Student: The target is large ribosomal subunit protein uL24 from Gluconobacter oxydans: MAARIKKGDQVLVLSGKSRGVRGEVLAVMPKAEKAVVRGVAVAKRHTKPNRMGGEGGIIEREMPIHLSNLKLVDPKSGKPTRVGFRILEDGRKVRVAKATGEVIEG

The starting antibody Fv, numbered sequentially along each chain, is: VH: QVQLVQSGAEVKKPGSSVKVSCKASGYTFDDSTISWVRQAPGQGLEWMGRIWLFWDIINYAQKFQGRVTITADKSTSTAYMELSSLRSEDTAVYYCARTDHDLEYNGAMDYWGQGTTVTVSS VL: QSVLTQPPSASGTPGQRVTISCSGSSSLDDRVDFNWYQQLPGTAPKLLIYDNNKRLRGVPDRFSGSKSGTSASLAISGLQSEDEADYYCAAWDEDLDEVVFGGGIKLTVL

The predicted pose of the binder on its target:
Amino acid sequence: MAARIKKGDQVLVLSGKSRGVRGEVLAVMPKAEKAVVRGVAVAKRHTKPNRMGGEGGIIEREMPIHLSNLKLVDPKSGKPTRVGFRILEDGRKVRVAKATGEVIEG
Amino acid sequence: QVQLVQSGAEVKKPGSSVKVSCKASGYTFDDSTISWVRQAPGQGLEWMGRIWLFWDIINYAQKFQGRVTITADKSTSTAYMELSSLRSEDTAVYYCARTDHDLEYNGAMDYWGQGTTVTVSS
Amino acid sequence: QSVLTQPPSASGTPGQRVTISCSGSSSLDDRVDFNWYQQLPGTAPKLLIYDNNKRLRGVPDRFSGSKSGTSASLAISGLQSEDEADYYCAAWDEDLDEVVFGGGIKLTVL
Repeated sequence: MAARIKKGDQVLVLSGKSRGVRGEVLAVMPKAEKAVVRGVAVAKRHTKPNRMGGEGGIIEREMPIHLSNLKLVDPKSGKPTRVGFRILEDGRKVRVAKATGEVIEG
Repeated sequence: QVQLVQSGAEVKKPGSSVKVSCKASGYTFDDSTISWVRQAPGQGLEWMGRIWLFWDIINYAQKFQGRVTITADKSTSTAYMELSSLRSEDTAVYYCARTDHDLEYNGAMDYWGQGTTVTVSS
Repeated sequence: QSVLTQPPSASGTPGQRVTISCSGSSSLDDRVDFNWYQQLPGTAPKLLIYDNNKRLRGVPDRFSGSKSGTSASLAISGLQSEDEADYYCAAWDEDLDEVVFGGGIKLTVL
């Protein structure tokens, strides 16, 4: 199934502590139904030194959040949009903004 | 210096399982991804799956779903791949490969283990 | 069949520029990023190029990558005998959440 949200998209966070924040999608995990969004849901973890290498310390990473909590921001209009699909004459399946029918370009 | 050291060669019978280990050193294991890639004799590379160690998220290639299990032990910086219900077609060199956190969203594997030869014969 | 297709072989002479191709199927997203690996005989693959055109640290600048849509190219200028190897393109298929490899191309340096 073609993805509604892809790496590089701008998205609006719909719930949680980051509700209302916009950010770039860094990765999509389709089987987990999650995405990683720059600056969103940042967590800190302590890592321990191991005997063979790898320093201990604190690392910060964006935690994956469920795709249902994200809405695509149409790069053309700058507005959050629901995503539809259209098949072009050459057979490619592209994303469209549902409200306008306009193609969503990356 | 980044190193991935794999367990030694194995000879297995059809229907059995094999578990290959991959011990990492020289970097922060938990902030990386480990993929498993195999190569049958004279053939190309075939990606089997990966574990994102920071999130503990595992993904398998569709071809291996149900037969492969990828795990890790963060206390020993060791990843494991187990392939079950072995067939002669599973004869291959099995590699582990890391993706550093800078590359992890691209799937690029910047350091590879030496490979583990698994031979499945009756 | 294959998501990424490479010709089975290529050849060149020392000093020559050669270009190794990789064709993606129409199912790949136009925004796909390509990586390139070199595999010398009897060794593990080695990452050369990531993100279409970025060289990994330590890779000579005579290796360069480019992409056009869902196709990618690896160019090797000033070909040397040690460049004789198998070369694989690879891409992250975001929809399947899998790494896919091309079939590999054997480069012979004559």

Tutor: Every structure and effect on binding here comes from a computer model's assessment of the interface, not from measurement.

Student: What does heavy-chain p.Asp31Tyr + p.Trp55Tyr with light-chain p.Glu94Asp do?

Tutor: Asp31 pairs with target Arg61, Trp55 rests on target Met29, Val36, Met63 and Pro64, and Glu94 meets target Lys6, Lys7 and Val28. The variant is predicted to be damaging. It has no reliable pose, so contacts cannot say why.

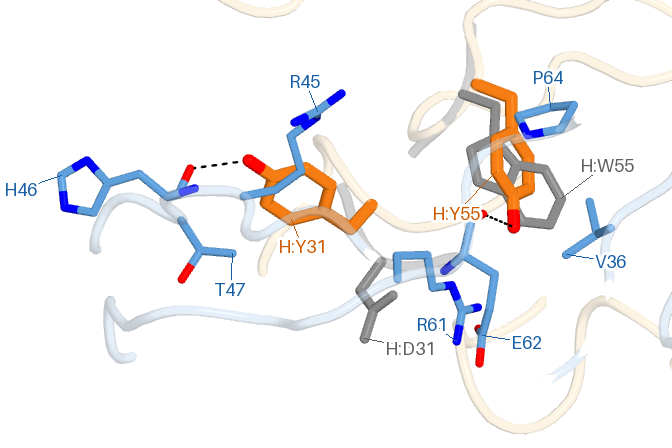
Heavy-chain p.Asp31Tyr + p.Trp55Tyr, old side chains gray and new orange, near target Val36, Arg61 and Pro64 in blue. In every panel, a dashed line is a polar contact in that particular model; a bond that most other predictions lack is treated as absent in the text.

Student: And heavy-chain p.Asp31Gln with light-chain p.Glu94Leu + p.Glu98Gln?

Tutor: Asp31 and Glu94 have those same partners, while Glu98 grazes target Lys31. This comes out far behind the start in the prediction, without a dependable placement. Removing three acids near basic target residues may be costly.

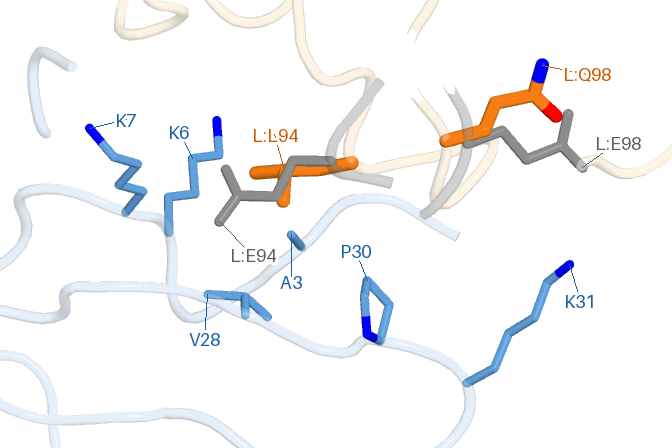
Light-chain p.Glu94Leu + p.Glu98Gln near target Lys6, Lys7, Val28 and Lys31.

Student: What about heavy-chain p.Thr28Ile + p.His101Pro with light-chain p.Asp97Glu?

Tutor: Thr28 skims target Thr47, Gly54 and Glu55, His101 skims target Arg61, and Asp97 lies against target Pro30. The combination is predicted to be advantageous and becomes the best design so far. Ile28 now covers target Glu55, Gly56 and Ile59, Pro101 meets target Arg61, and Glu97 spans target Met29 to Lys31. Fuller packing probably helps, though no substitution can be credited alone.

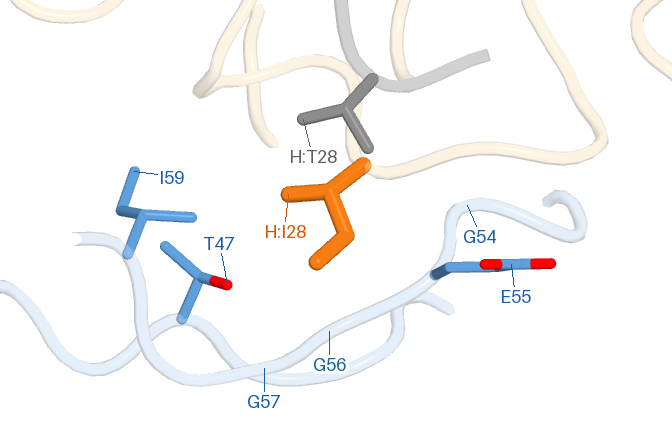
Heavy-chain p.Thr28Ile beside target Glu55, Gly56 and Ile59.

Student: From there, how does heavy-chain p.Asp100Ala + p.Asn106Asp fare?

Tutor: In CDR-H3, Asp100 has no steady target partner and Asn106 brushes target Lys7. The variant is probably less likely to bind, by the model. Asp106 gains a salt bridge to that lysine, perhaps offset by lost contacts at heavy-chain Ile28 and Trp55.

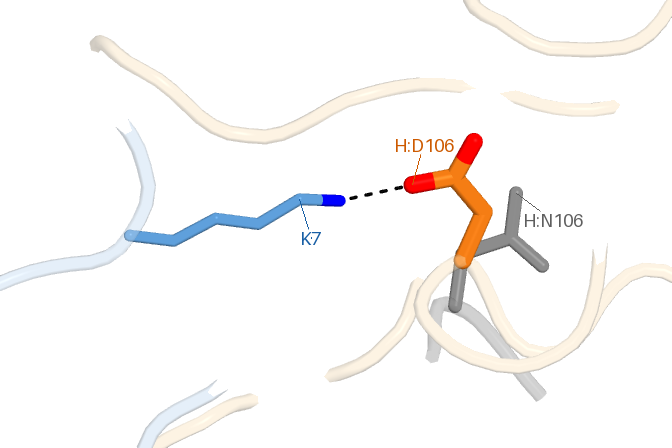
Heavy-chain p.Asn106Asp beside target Lys7.

Student: And heavy-chain p.Asp31Tyr + p.Phe54Asp?

Tutor: Asp31 touches target Ile59 and Arg61. Phe54, in CDR-H2, lies against both, plus target Ala43, Arg45 and Met63. The pair comes out behind in the prediction. Tyr31 reaches target Arg45 and Thr47, and Asp54 forms salt bridges with both arginines. Charge pairing seems a poor replacement for the ring's broad packing.

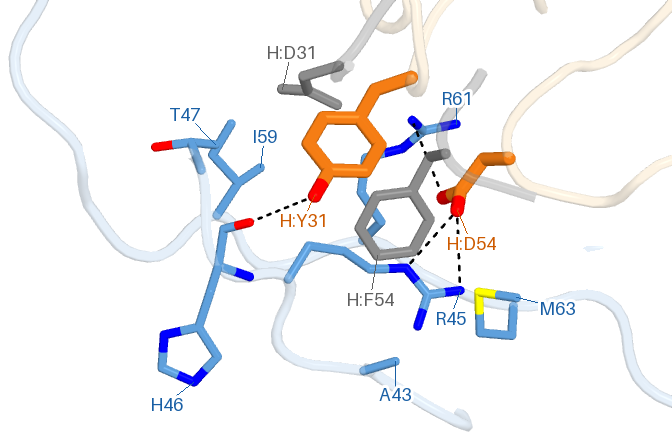
Heavy-chain p.Asp31Tyr + p.Phe54Asp among target Arg45, Ile59 and Arg61.

Student: What happens with heavy-chain p.Trp52Ile and light-chain p.Asp29Ser?

Tutor: Trp52 currently has no stable target contact, and Asp29 forms a salt bridge with target Lys6. The variant comes out ahead in the prediction, so both substitutions stay. Neither new residue holds the target steadily. Heavy-chain Phe54 adds contact with target Glu60, and heavy-chain Lys74 with target Asn50, so the benefit may be indirect.

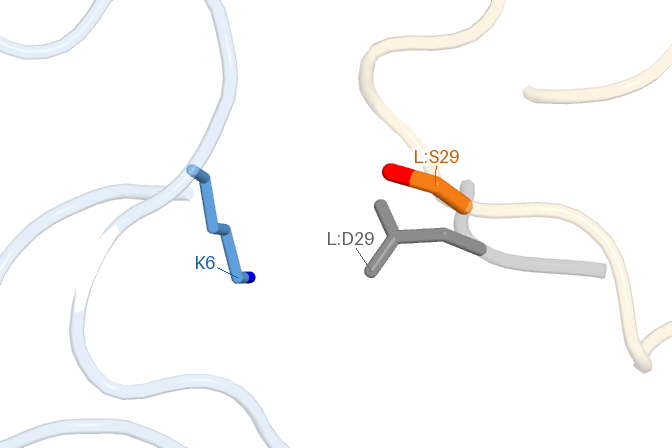
Light-chain p.Asp29Ser near target Lys6.

Student: How about heavy-chain p.Asp30Leu + p.Tyr105Gln with light-chain p.Glu97Asp?

Tutor: Asp30 touches target Thr47, Tyr105 covers target Leu26 and Ala27, and Glu97 spans target Met29 to Lys31. By the model, this is far less likely to bind. No trustworthy pose emerges; losing the tyrosine's packing on the target strand is one possible cause.

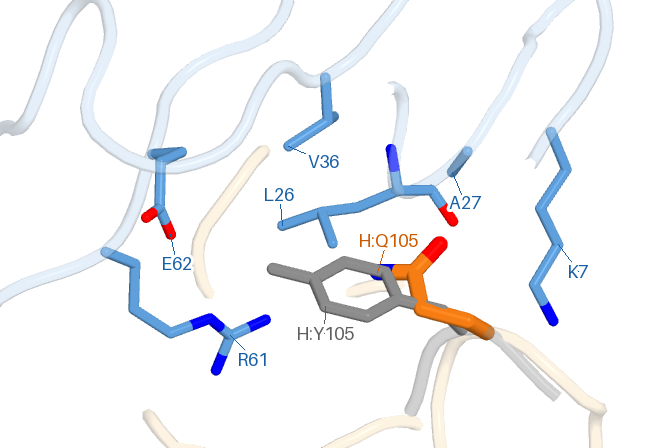
Heavy-chain p.Tyr105Gln near target Leu26, Ala27 and Val36.

Student: And heavy-chain p.Ile52Glu with light-chain p.Glu94Leu + p.Asp95Met?

Tutor: Ile52 lacks a steady target partner, Glu94 rests on target Val28, and Asp95 grazes target Lys31. These are predicted to be very damaging. Leu94 touches target Val28 and Pro30, while the other two gain nothing. Heavy-chain Ile28 loses target Glu55 and Gly56, suggesting a wider shift in fit.

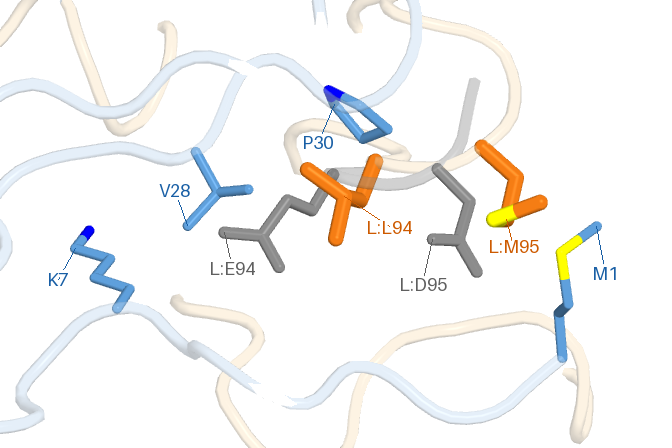
Light-chain p.Glu94Leu + p.Asp95Met near target Lys7, Val28 and Pro30.

Student: What of heavy-chain p.Asn106Asp with light-chain p.Glu97Asp?

Tutor: Asn106 now hydrogen-bonds to target Lys7, and Glu97 to the backbone of target Lys31. The prediction puts this variant far behind. Asp106 again pairs with target Lys7, but the shorter Asp97 loses that backbone bond and target Met29. Reduced reach may contribute, although heavy-chain Ile28 also loses packing.

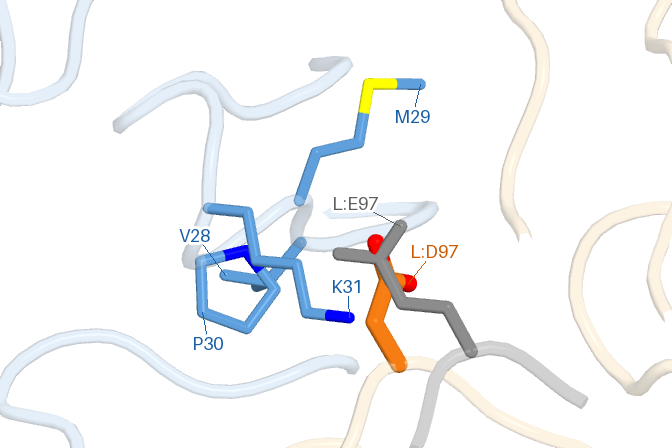
Light-chain p.Glu97Asp beside target Met29, Pro30 and Lys31.

Student: And light-chain p.Arg31Gln + p.Glu94Ile?

Tutor: Arg31, in CDR-L1, pairs with target Asp9 and bonds to the backbones of target Lys7 and Glu105; Glu94 touches target Val28. Binding is much less likely, by the model. Gln31 only skims the target, and Ile94 moves to target Pro30. Glutamine presumably lacks the charge and reach to sustain arginine's network.

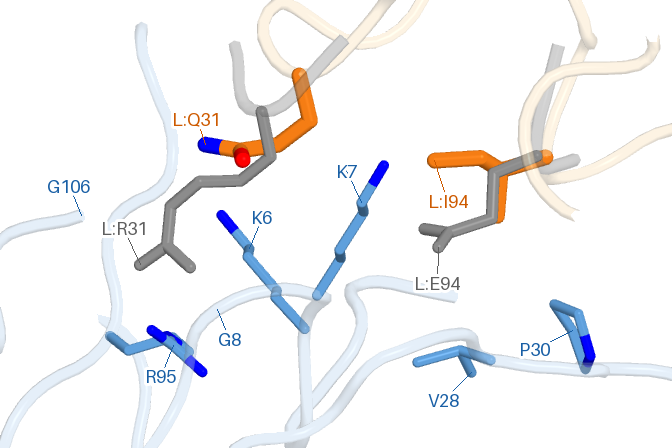
Light-chain p.Arg31Gln + p.Glu94Ile near target Lys7, Val28, Pro30 and Gly106.

Student: What does heavy-chain p.Tyr27Lys + p.Ile28His do?

Tutor: In CDR-H1, Tyr27 brushes target Glu55, while Ile28 covers target Glu55, Gly56 and Ile59. The pair is predicted to be tolerated, with no clear gain, and is not kept. Lys27 hardly engages, but His28 hydrogen-bonds to target Thr47 and the Glu55 backbone, plausibly making up for lost packing.

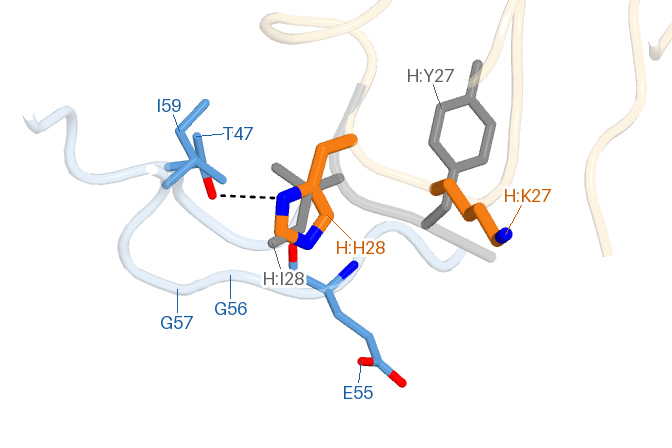
Heavy-chain p.Tyr27Lys + p.Ile28His near target Thr47, Glu55 and Ile59.

Student: And heavy-chain p.Asp30Glu + p.Phe54Leu?

Tutor: Asp30 touches target Thr47, and Phe54 fills the patch between target Ala43 and Met63. This comes out far behind in the prediction. Glu30 makes only glancing contact, and Leu54 retains just target Arg45 and Arg61. Hydrophobicity alone may not replace a broad, flat ring.

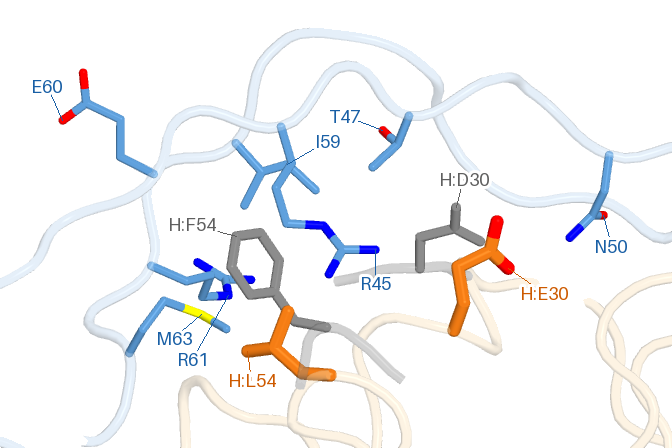
Heavy-chain p.Asp30Glu + p.Phe54Leu near target Arg45, Thr47, Arg61 and Met63.

Student: How does heavy-chain p.Phe54Asp + p.Asn106Gln compare?

Tutor: Phe54 occupies that same patch, and Asn106 bonds to target Lys7. The variant is predicted to be severely damaging. Its pose is too uncertain to read, but the result fits a preference for the ring at position 54.

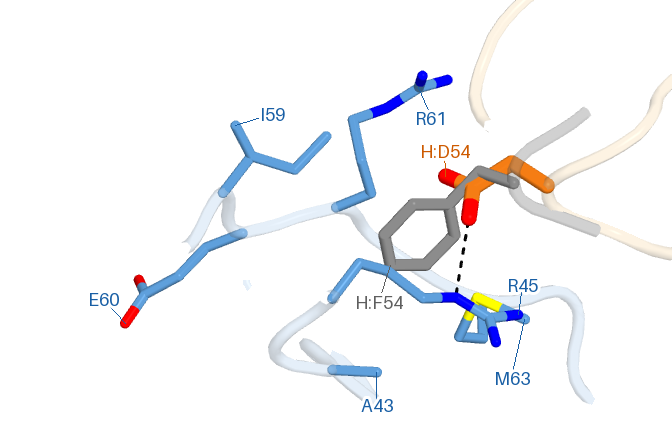
Heavy-chain p.Phe54Asp among target Arg45, Ile59, Arg61 and Met63.

Student: What about heavy-chain p.Pro101Trp with light-chain p.Glu97Ile?

Tutor: Pro101 leans on target Arg61, and Glu97 on target Met29 to Lys31. The model finds this far less likely to bind and cannot place it reliably. Tryptophan might crowd or reshape CDR-H3, but that is conjecture.

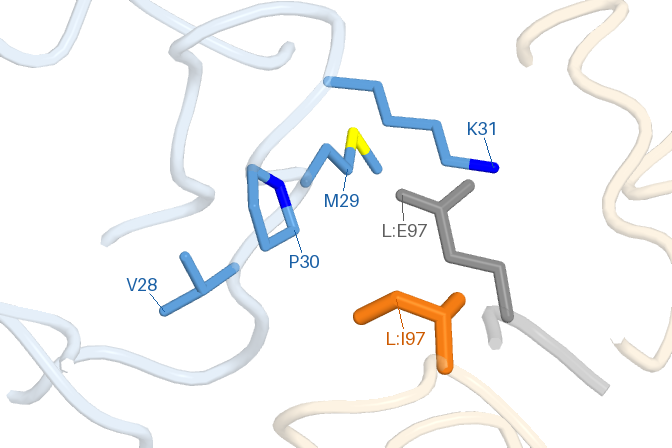
Light-chain p.Glu97Ile near target Met29, Pro30 and Lys31.

Student: And heavy-chain p.Asp100Gly with light-chain p.Asp30Gly?

Tutor: Asp100 has no stable target contact, whereas Asp30 pairs with target Lys6 and touches target Gly106. The change is predicted to be advantageous, and both glycines join the best design so far. Gly100 merely grazes target Arg61, and Gly30 holds nothing steadily. Contacts do not explain the gain; glycine may let the loops settle more comfortably.

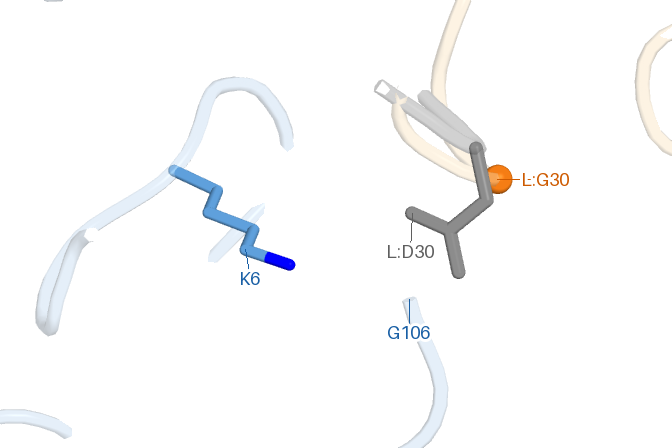
Light-chain p.Asp30Gly near target Lys6 and Gly106.

Student: What follows from heavy-chain p.Glu104Phe with light-chain p.Glu97Val?

Tutor: Glu104 forms a salt bridge with target Arg38, and Glu97 still spans target Met29 to Lys31. The variant comes out about level in the prediction and is set aside. Phe104 settles against target Arg61, while Val97 keeps only target Pro30. New aromatic packing may balance the losses.

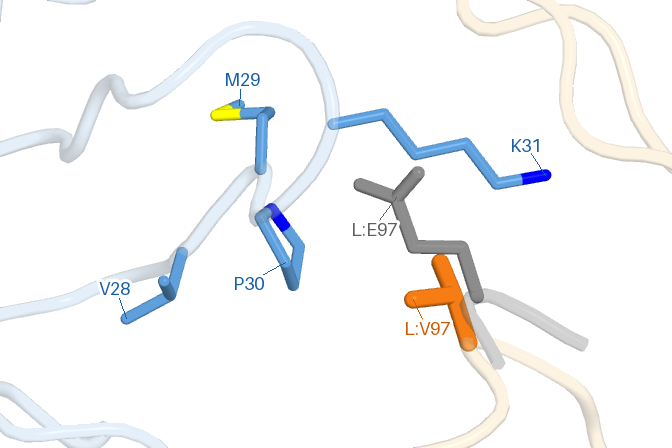
Light-chain p.Glu97Val beside target Met29, Pro30 and Lys31.

Student: And heavy-chain p.Asp31Tyr with light-chain p.Ser29Asn + p.Asp33Glu?

Tutor: Asp31 pairs with target Arg61, Ser29 brushes target Lys6, and Asp33 pairs with target Lys7. These are predicted to be tolerated, leaving the best design so far unchanged. Tyr31 lies along target Ile59 to Arg61, perhaps compensating for its lost salt bridge. Asn29 remains peripheral, and Glu33 preserves the lysine pairing. Earlier setbacks involving Tyr31 may therefore owe more to the accompanying substitutions.

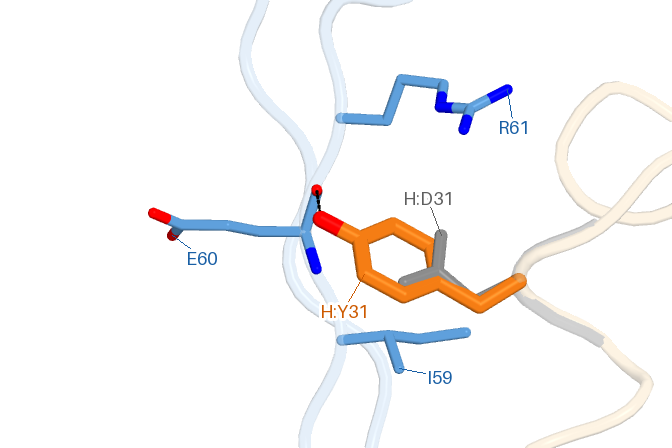
Heavy-chain p.Asp31Tyr beside target Ile59, Glu60 and Arg61.

Student: How about heavy-chain p.Tyr27Asn + p.Ile28Gln?

Tutor: Tyr27 grazes target Glu55, and Ile28 covers target Glu55 to Gly57 and Ile59. This pair is less likely to bind, by the model. Both new residues only skim the target around Gly54. Unlike histidine, Gln28 apparently supplies no hydrogen bonds in exchange for the packing it loses.

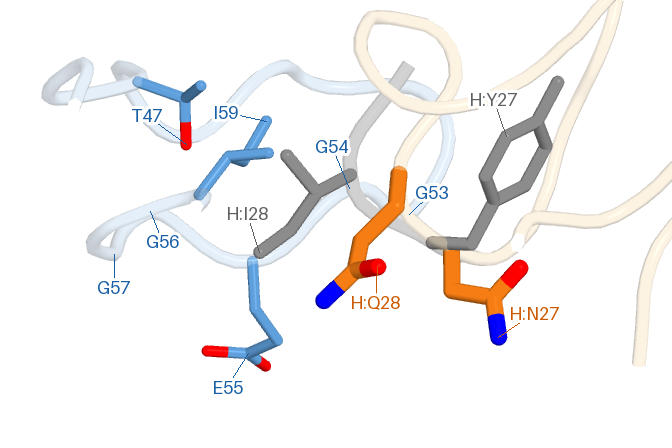
Heavy-chain p.Tyr27Asn + p.Ile28Gln near target Gly54, Glu55 and Ile59.

Student: And heavy-chain p.Trp55Phe + p.Gly100Asp with light-chain p.Glu94Asp?

Tutor: Trp55 covers its hydrophobic patch and bonds to the backbone of target Glu62. Gly100 brushes target Arg61, and Glu94 bonds to the backbone of target Lys7. The variant comes out behind in the prediction. Both bonds disappear, Phe55 loses target Met29 and Val36, and Asp100 has no steady contact. Phenylalanine lacks tryptophan's breadth and ring NH, which may matter, though any of the three could contribute.

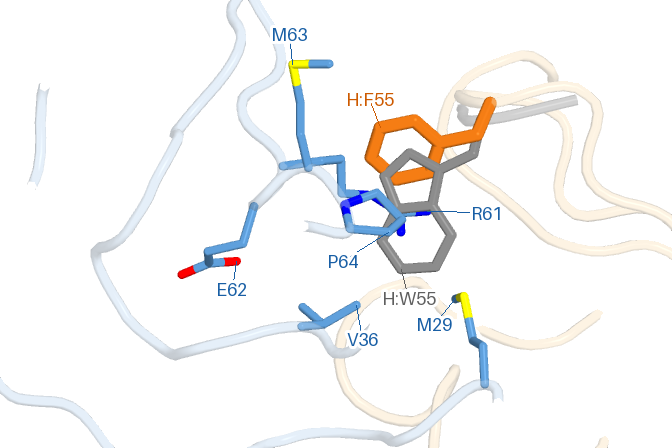
Heavy-chain p.Trp55Phe among target Met29, Val36, Glu62 and Pro64.

Student: Which design is best overall?

Tutor: It carries heavy-chain p.Thr28Ile + p.Trp52Ile + p.Asp100Gly + p.His101Pro and light-chain p.Asp29Ser + p.Asp30Gly + p.Asp97Glu. It comes out far ahead of the start in the prediction, with a confidently modelled interface.

Its sequence is: VH: QVQLVQSGAEVKKPGSSVKVSCKASGYIFDDSTISWVRQAPGQGLEWMGRIILFWDIINYAQKFQGRVTITADKSTSTAYMELSSLRSEDTAVYYCARTGPDLEYNGAMDYWGQGTTVTVSS VL: QSVLTQPPSASGTPGQRVTISCSGSSSLSGRVDFNWYQQLPGTAPKLLIYDNNKRLRGVPDRFSGSKSGTSASLAISGLQSEDEADYYCAAWDEDLEEVVFGGGIKLTVL

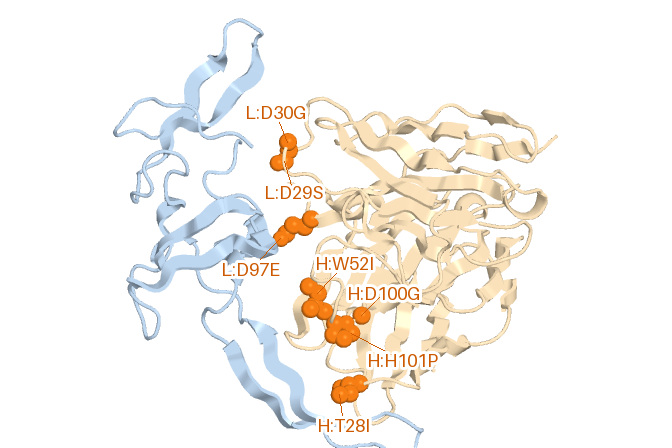
The final complex, with the target pale blue, the binder pale orange and side chains differing from the start as orange spheres.

Student: What does this target want from a binder?

Tutor: The predictions favor a heavy-chain aromatic core: Phe54 against target Arg45, Ile59 and Arg61, Trp55 on target Met29, Val36, Met63 and Pro64, and Tyr105 on target Leu26 and Ala27. Heavy-chain position 28 should engage the target's glycine-rich loop, through isoleucine's packing or histidine's hydrogen bonds. Heavy-chain position 31 accepts aspartate or tyrosine, and Gly100 with Pro101 suits CDR-H3.

On the light chain, they favor Arg31 facing target Asp9, an acid at 33 facing target Lys7, Glu94 reaching that lysine's backbone, and Glu97 along target Met29 to Lys31, although valine at 97 is tolerated in one combination.

Because the substitutions come in groups, these preferences are inferences. They argue against shrinking the aromatic core, replacing light-chain Arg31 or Glu94, or giving up packing just to add salt bridges to this basic target.